User: Which surface of the target does this nanobody cover? The target is an ArnR1-like winged helix-turn-helix domain-containing protein.

Target sequence: MIFEDLIGLLKKKGFKDTLFVLTKQPNNKVDKHTFYNELNKFSYYNSFFRVKDDLIKKGLIEIENSNKIKYIKLTKKGLDVYNKLDEINNLVKT

Starting nanobody: DVQLVESGGGLVQPGGSLRLSCVASGFTFSSYEMGWVRQAPGKGLEWVSDIDKKGETYYADSVKGRFAISRDNAKNTLYLQMNRLKPEDTAVYYCARHSDPFDSDSEFGIDIAGQGTQVTVSS

Predicted structure:
Amino acid sequence: MIFEDLIGLLKKKGFKDTLFVLTKQPNNKVDKHTFYNELNKFSYYNSFFRVKDDLIKKGLIEIENSNKIKYIKLTKKGLDVYNKLDEINNLVKT
Amino acid sequence: DVQLVESGGGLVQPGGSLRLSCVASGFTFSSYEMGWVRQAPGKGLEWVSDIDKKGETYYADSVKGRFAISRDNAKNTLYLQMNRLKPEDTAVYYCARHSDPFDSDSEFGIDIAGQGTQVTVSS
Repeated sequence: MIFEDLIGLLKKKGFKDTLFVLTKQPNNKVDKHTFYNELNKFSYYNSFFRVKDDLIKKGLIEIENSNKIKYIKLTKKGLDVYNKLDEINNLVKT
Repeated sequence: DVQLVESGGGLVQPGGSLRLSCVASGFTFSSYEMGWVRQAPGKGLEWVSDIDKKGETYYADSVKGRFAISRDNAKNTLYLQMNRLKPEDTAVYYCARHSDPFDSDSEFGIDIAGQGTQVTVSS
């Protein structure tokens, strides 16, 4: 099926919401609890859990462990995917 | 079987206090980060607070300074002291066990195994 992987991700609320939160963070990186606070504003806590493994497997986010603090980081690939989806979204608006 | 039994909810006026408890069984309680999440009517889950294995605490901005999470590993019990309650705190509160200790990539994972306890803040 054409676009099957992309359609599967786009159907999950956590996909776009996770990328959106991370694009707003300095260096596209944020500690776990700050990330949860941002999700509380834009989405739901459990929406991230439904997509986390897929996002890591596809190389869109990384979990970074530095000085015993766990961070979630948007990769260069993840930022590029987000920007291209934003461009497509703008093209399909009236 | 993992079991989490929440209690201590109820009806309270704005400005009031409640203390929630969560009794855990079926796993080594002291080995897990524990937390509270809540679900307001018609909404998804909102993160409230976490406490790690060493007792370090973390809070959502909406509850900082009003709520205090704690744990008693000897009693396999997690607590949430809720003070200066507001109508927007109305929700079902769930005790949550975080990630399997054997799977470090699951640290963002969460198990909600109980039925929760209803907190209603209304005049």

Model: It covers a mostly helical face, running from target K32, H33, Y36, N37 and N40, across the aromatic Y45, F48 and F49, to a hairpin bearing I63, K68 and K70. Binder framework residues L45, W47 and D61 lie against the helices, while E33, D50 and Y58 gather around target K32 and H33. The binder's third variable loop, CDR3, reaches the aromatics and the hairpin.

Numbering is sequential along each chain and follows no antibody scheme. All structures and binding outcomes here come from computation, not measurement.

User: What happens in the first round, with binder edits E to V at position 33 and Y to F at position 58?

Model: The variant is predicted to bind more weakly than the starting design, which remains the incumbent. Binder E33, in CDR1, forms a salt bridge with target K32, and binder Y58, just past CDR2, rests against target H33. Valine removes the charge and phenylalanine removes a hydroxyl. The salt bridge is a plausible loss, but the variant has no reliable modelled pose, and neither edit is isolated.

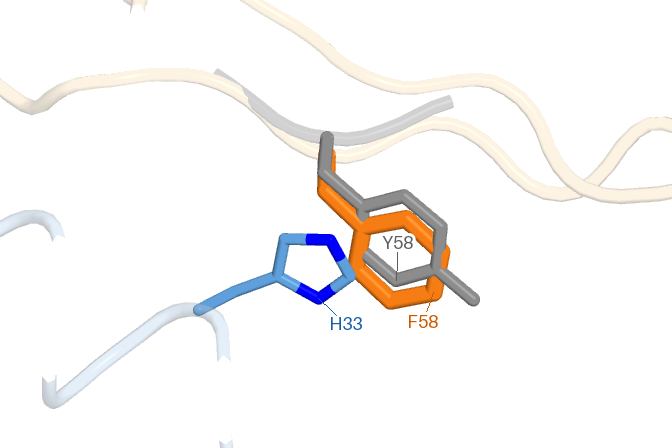
Y to F at position 58 beside target H33, with the old side chain gray, the new one orange and the target's residues blue. Here and below, any dashes link polar atoms that lie close in one sampled model; the text follows the consensus of the predictions, so the two can differ.

User: What about P to S at position 101, F to P at position 102 and G to P at position 109?

Model: Predicted binding is far weaker. Of these CDR3 residues, P101 and F102 make no lasting target contact, and G109 only grazes target F49. The variant cannot be placed with confidence. Proline restricts the backbone, so moving one and substituting another for flexible glycine may distort the loop.

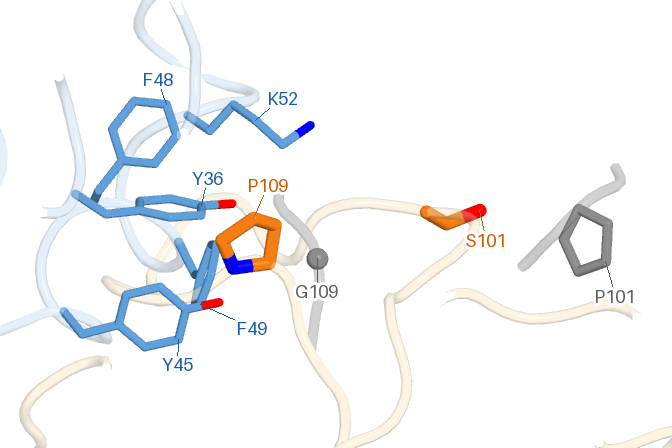
G to P at position 109 and P to S at position 101, overlaid on the incumbent's pose, with target Y36, Y45, F48, F49 and K52.

User: How does K to E at position 54 fare?

Model: It is predicted to be neutral and is not kept. Binder K54, in CDR2, sits near the like charge of target K68. Glutamate removes that pairing but finds no steady partner, and binder F108 loses contact with target Y36. The repulsion may cost little because flexible lysines can turn toward water.

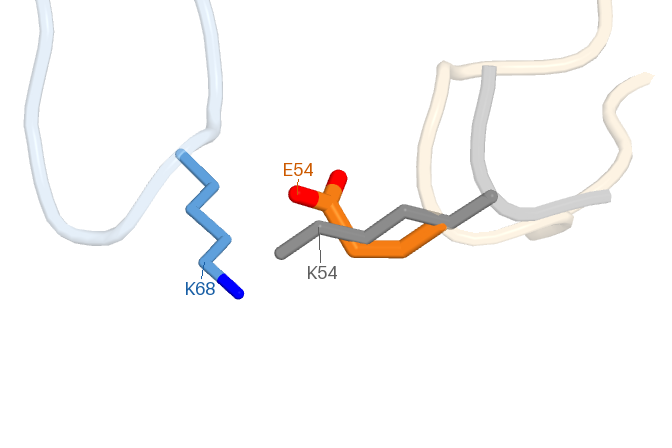
K to E at position 54, with target K68.

User: And E to Y at position 33 with F to M at position 108?

Model: This pair scores far below the incumbent. Binder F108, in CDR3, nestles among target K32, Y36, F48, F49, K52 and I63. Methionine replaces its ring with a flexible chain, while tyrosine puts uncharged bulk where binder E33 pairs with target K32. No trustworthy pose emerges. Both variants lacking E33 score lower, which suggests that the acid matters, though each carries a second edit.

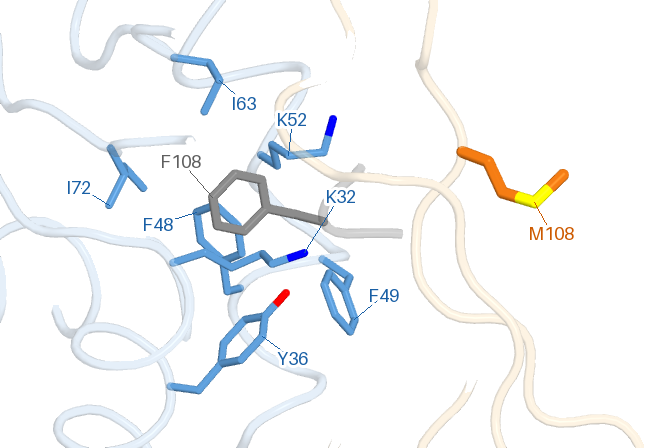
F to M at position 108, overlaid on the incumbent's pose, with target K32, Y36, F48, F49, K52, I63 and I72.

User: What does I to V at position 110 do?

Model: Predicted binding is about the same, so the incumbent stays. Binder I110, late in CDR3, lies against target Y45 and F49. Valine, one carbon smaller, keeps only F49, while binder Y59 gains a backbone hydrogen bond to target N37. These changes may offset each other.

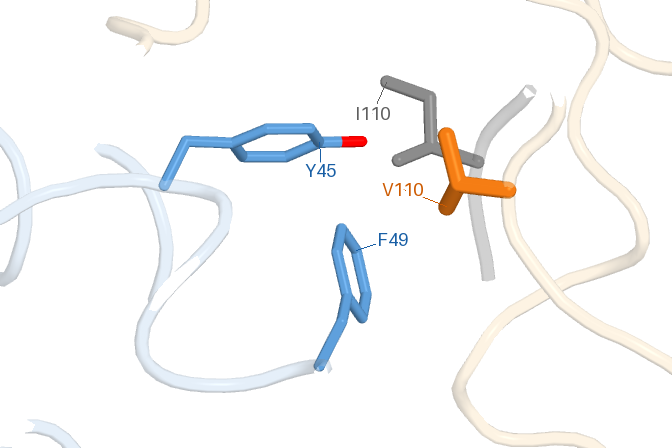
I to V at position 110, with target Y45 and F49.

User: And I to L at position 110?

Model: It scores level with the incumbent and is set aside. Leucine keeps target Y45 and gives up F49, and binder K54 no longer sits near target K68. Taken with valine, this suggests that a hydrophobic side chain touching either ring can suffice.

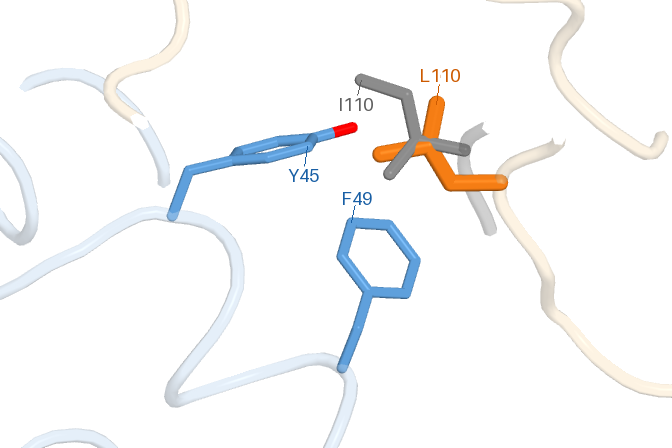
I to L at position 110, with target Y45 and F49.

User: What comes of D to Q at position 50 with I to N at position 110?

Model: The variant is predicted to bind far more weakly. Binder D50, at the base of CDR2, presses against target H33 and hydrogen bonds to it. Glutamine is longer and uncharged, while asparagine brings a polar amide to a position facing target Y45 and F49. Either could be costly, and there is no dependable pose to show what changes.

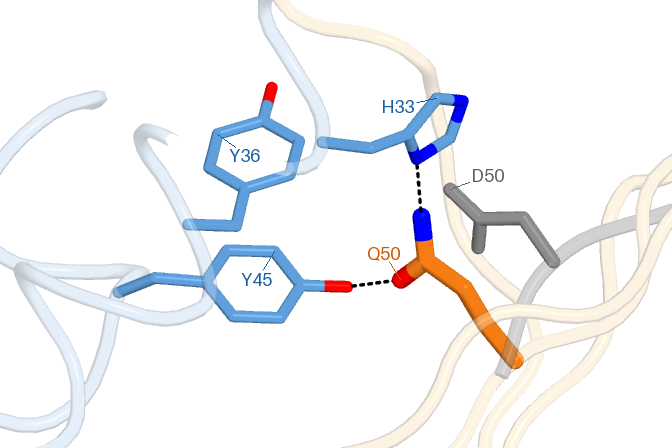
D to Q at position 50, with target H33, Y36 and Y45.

User: How about Y to F at position 59, E to T at position 107 and F to V at position 108?

Model: Together they are predicted to be neutral, and none is carried forward. Binder framework position 59 brushes target N37 with either ring. In CDR3, T107 loses the glutamate's salt bridge and packing with target K70, and V108 holds none of the phenylalanine's contacts. The contacts do not explain why such losses are tolerated.

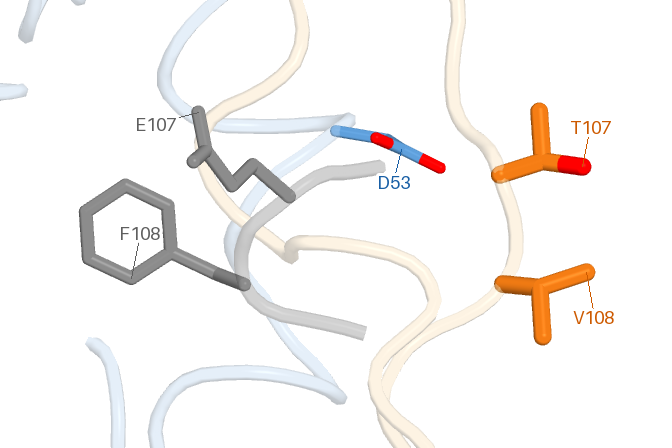
F to V at position 108 and E to T at position 107, with the old binder overlaid on the new pose and target D53 drawn.

User: What about F to I at position 108 alone?

Model: This design is predicted to bind more tightly and becomes the incumbent. Isoleucine keeps target K32, F49 and I63, trades Y36 and F48 for K70 and I72, and makes a backbone hydrogen bond to K52. Its branched hydrocarbon seems to suit the hairpin side of this pocket better than a flat ring does, whereas valine may be too short to engage it.

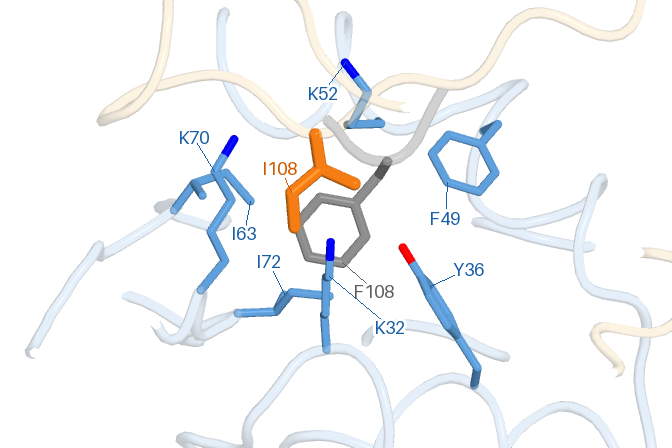
F to I at position 108, with target K32, Y36, F49, K52, I63, K70 and I72.

User: On that design, what does D to T at position 50 do?

Model: The edit is predicted to be strongly deleterious. It removes the aspartate that hydrogen bonds to target H33, and the binder's placement becomes uncertain. This round isolates position 50. Since the glutamine variant also scores far lower, the histidine probably favors a short carboxylate over a merely polar group.

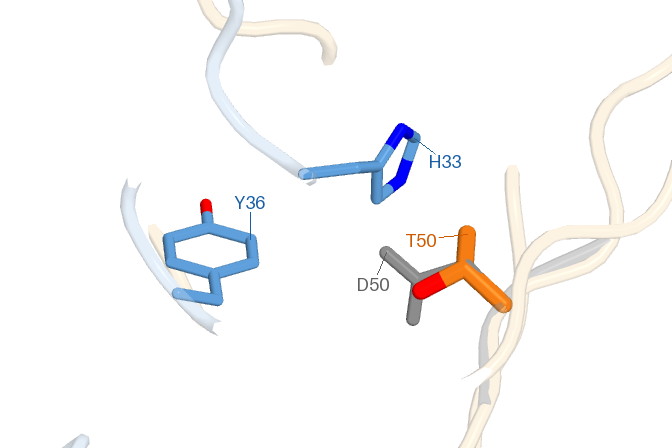
D to T at position 50, overlaid on the incumbent's pose, with target H33 and Y36.

User: And Y to L at position 58?

Model: Predicted binding is much weaker. Binder Y58 leans on target H33, and with leucine no convincing pose is found. Leucine is hydrophobic but lacks the reach and flat face of an aromatic ring, which may be what the histidine needs.

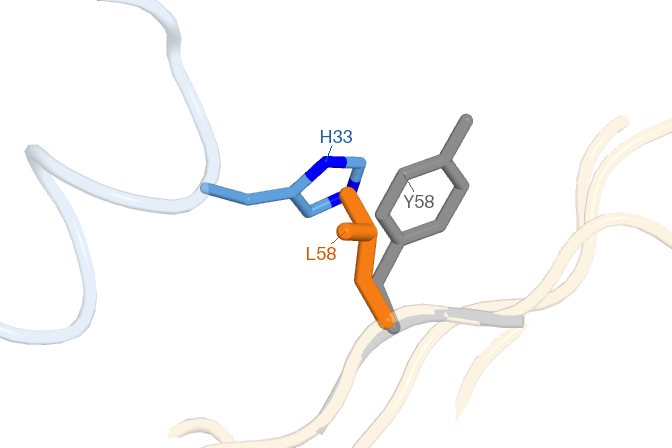
Y to L at position 58, overlaid on the incumbent's pose, with target H33.

User: What happens with F to Y at position 102 and D to S at position 105?

Model: The pair scores above the incumbent, and both edits are kept. Binder position 102 has no steady target contact before or after. D105 skims target I63 and N65, and serine does likewise while also brushing E64. Binder I108 gains packing against target K52. A small neutral residue may help CDR3 settle by the hairpin, but these modest changes explain little, and neither edit can take sole credit.

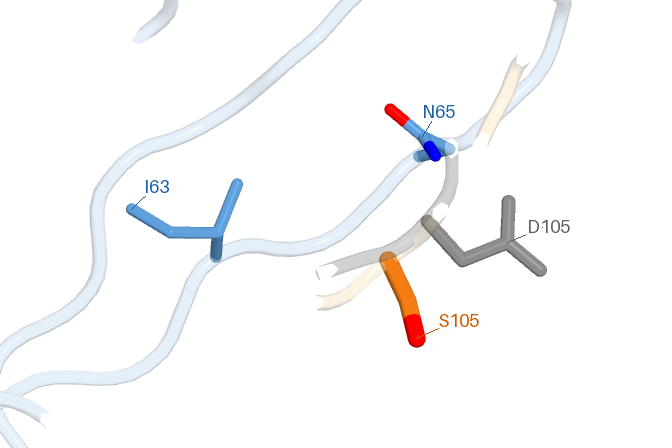
D to S at position 105, with target I63 and N65.

User: What about P to K at position 101, S to D at position 106 and I to M at position 110?

Model: Predicted binding is stronger, and all three enter the incumbent. Binder K101, like the proline, has no steady partner, while position 106 goes from no lasting contact to lightly touching target I56 and I63. M110 keeps target Y45, exchanges F49 for Y36 and adds a backbone hydrogen bond to Y45.

Elsewhere, binder H98 gains packing and a hydrogen bond with target K32, and binder D61 gains a hydrogen bond to target N37. Binder V37 and W47 lose their packing with target Y45, as binder I108 does with target K52. Methionine's reach and the removal of a rigid proline may let the loop reseat, but the contributions cannot be separated.

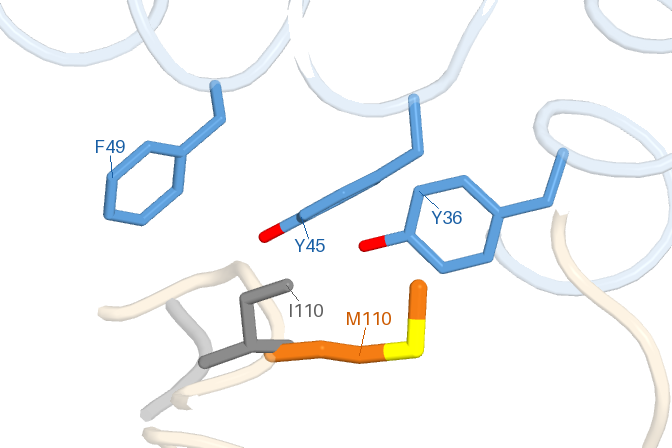
I to M at position 110, with target Y36, Y45 and F49.

User: How does S to D at position 105 fare now?

Model: The reversal is predicted to be deleterious, so serine stays. In this incumbent, binder S105 makes backbone hydrogen bonds to target N65 and K70, whereas aspartate hydrogen bonds only to N65. This isolates a preference for serine here, perhaps because its small size lets the loop lie close along the strands.

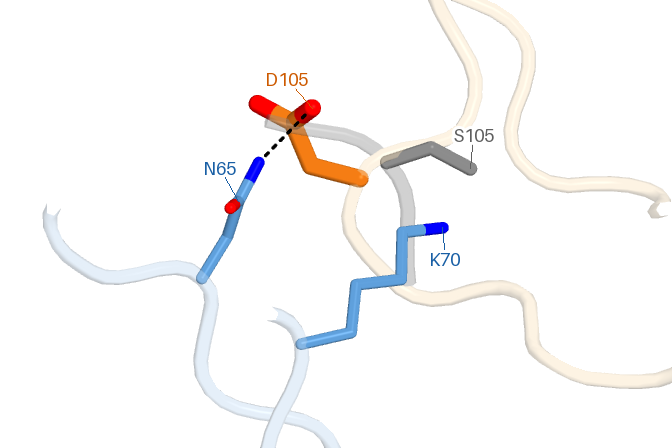
S to D at position 105, with target N65 and K70.

User: And G to A at position 109 with M to G at position 110?

Model: The variant scores far below the incumbent. Binder G109 only skirts target Y36, Y45 and K52, and alanine gains packing against F49. However, G110 merely grazes target Y45 and F49, giving up methionine's hold on Y36 and Y45.

The pose shifts: binder V37 regains target Y45, but binder W47 leaves target N37, and binder E33 and H98 lose hydrogen bonds to target H33 and K32, respectively. Removing the hydrophobic side chain is a likely cause, although replacing G109 may also strain the loop.

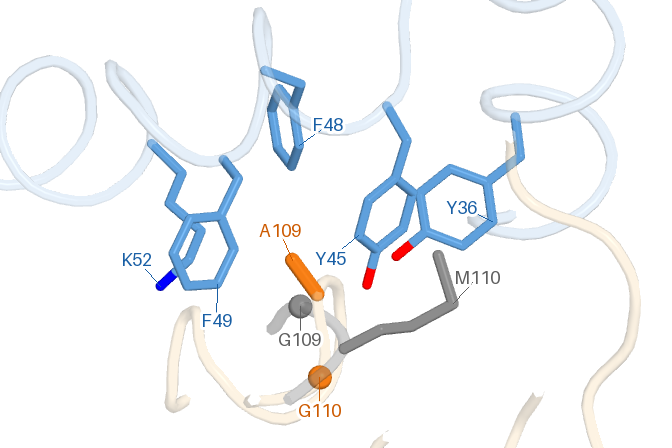
M to G at position 110 and G to A at position 109, with target Y36, Y45, F48, F49 and K52.

User: What does D to Q at position 100 do?

Model: This variant is predicted to bind more weakly. Binder D100, in CDR3, forms a salt bridge with target K32 and lies against K70, while glutamine only brushes K70. Binder S99 gains a backbone hydrogen bond to target K70, and binder Y102 meets target N65. Against that, binder H98 loses packing with target K32, and binder S105 and I108 lose backbone hydrogen bonds to target N65 and K52, respectively. The charge probably helps anchor the whole loop.

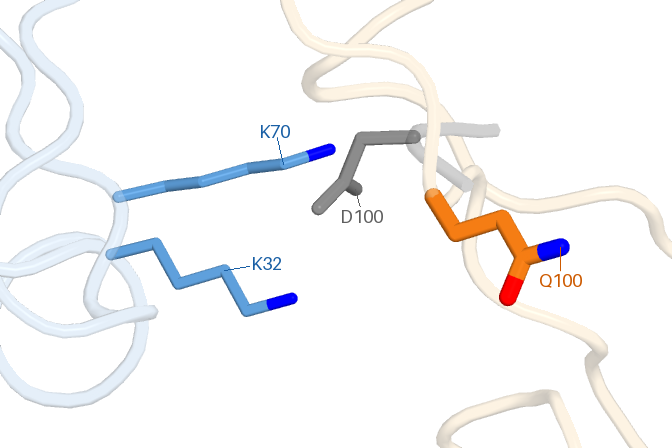
D to Q at position 100, with target K32 and K70.

User: Which design is best overall, and what does this target want from a binder?

Model: The best is the incumbent from round 13, which is predicted to bind far more tightly than the start and has a confidently modelled interface. Its new residues are K101, Y102, S105, D106, I108 and M110, all in CDR3.

Final sequence: DVQLVESGGGLVQPGGSLRLSCVASGFTFSSYEMGWVRQAPGKGLEWVSDIDKKGETYYADSVKGRFAISRDNAKNTLYLQMNRLKPEDTAVYYCARHSDKYDSSDEIGMDIAGQGTQVTVSS

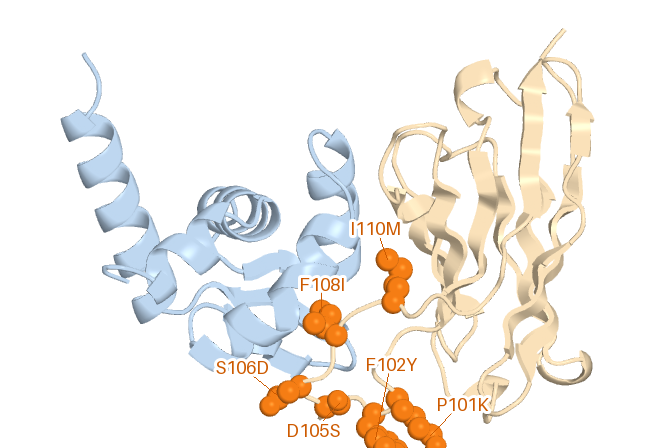
The whole final complex, with the target pale blue, the binder pale orange and side chains that differ from the start as orange spheres.

The predictions favor acids at binder positions 33 and 100 to pair with target K32, with cleaner evidence for 100. Around target H33, they favor binder D50 and an aromatic ring at 58. Binder L45, W47 and D61 supply backbone hydrogen bonds along the helical face, though no round tests them.

In CDR3, they favor serine over aspartate at 105 beside the hairpin, isoleucine at 108 among target F48, I63, K70 and I72, and a hydrophobic side chain at 110 against the target's aromatics, with methionine in the best design.

They disfavor neutralizing binder D50 or D100 and replacing Y58 with leucine. Combined edits also caution against new prolines in CDR3, replacing G109, and putting asparagine or glycine at 110.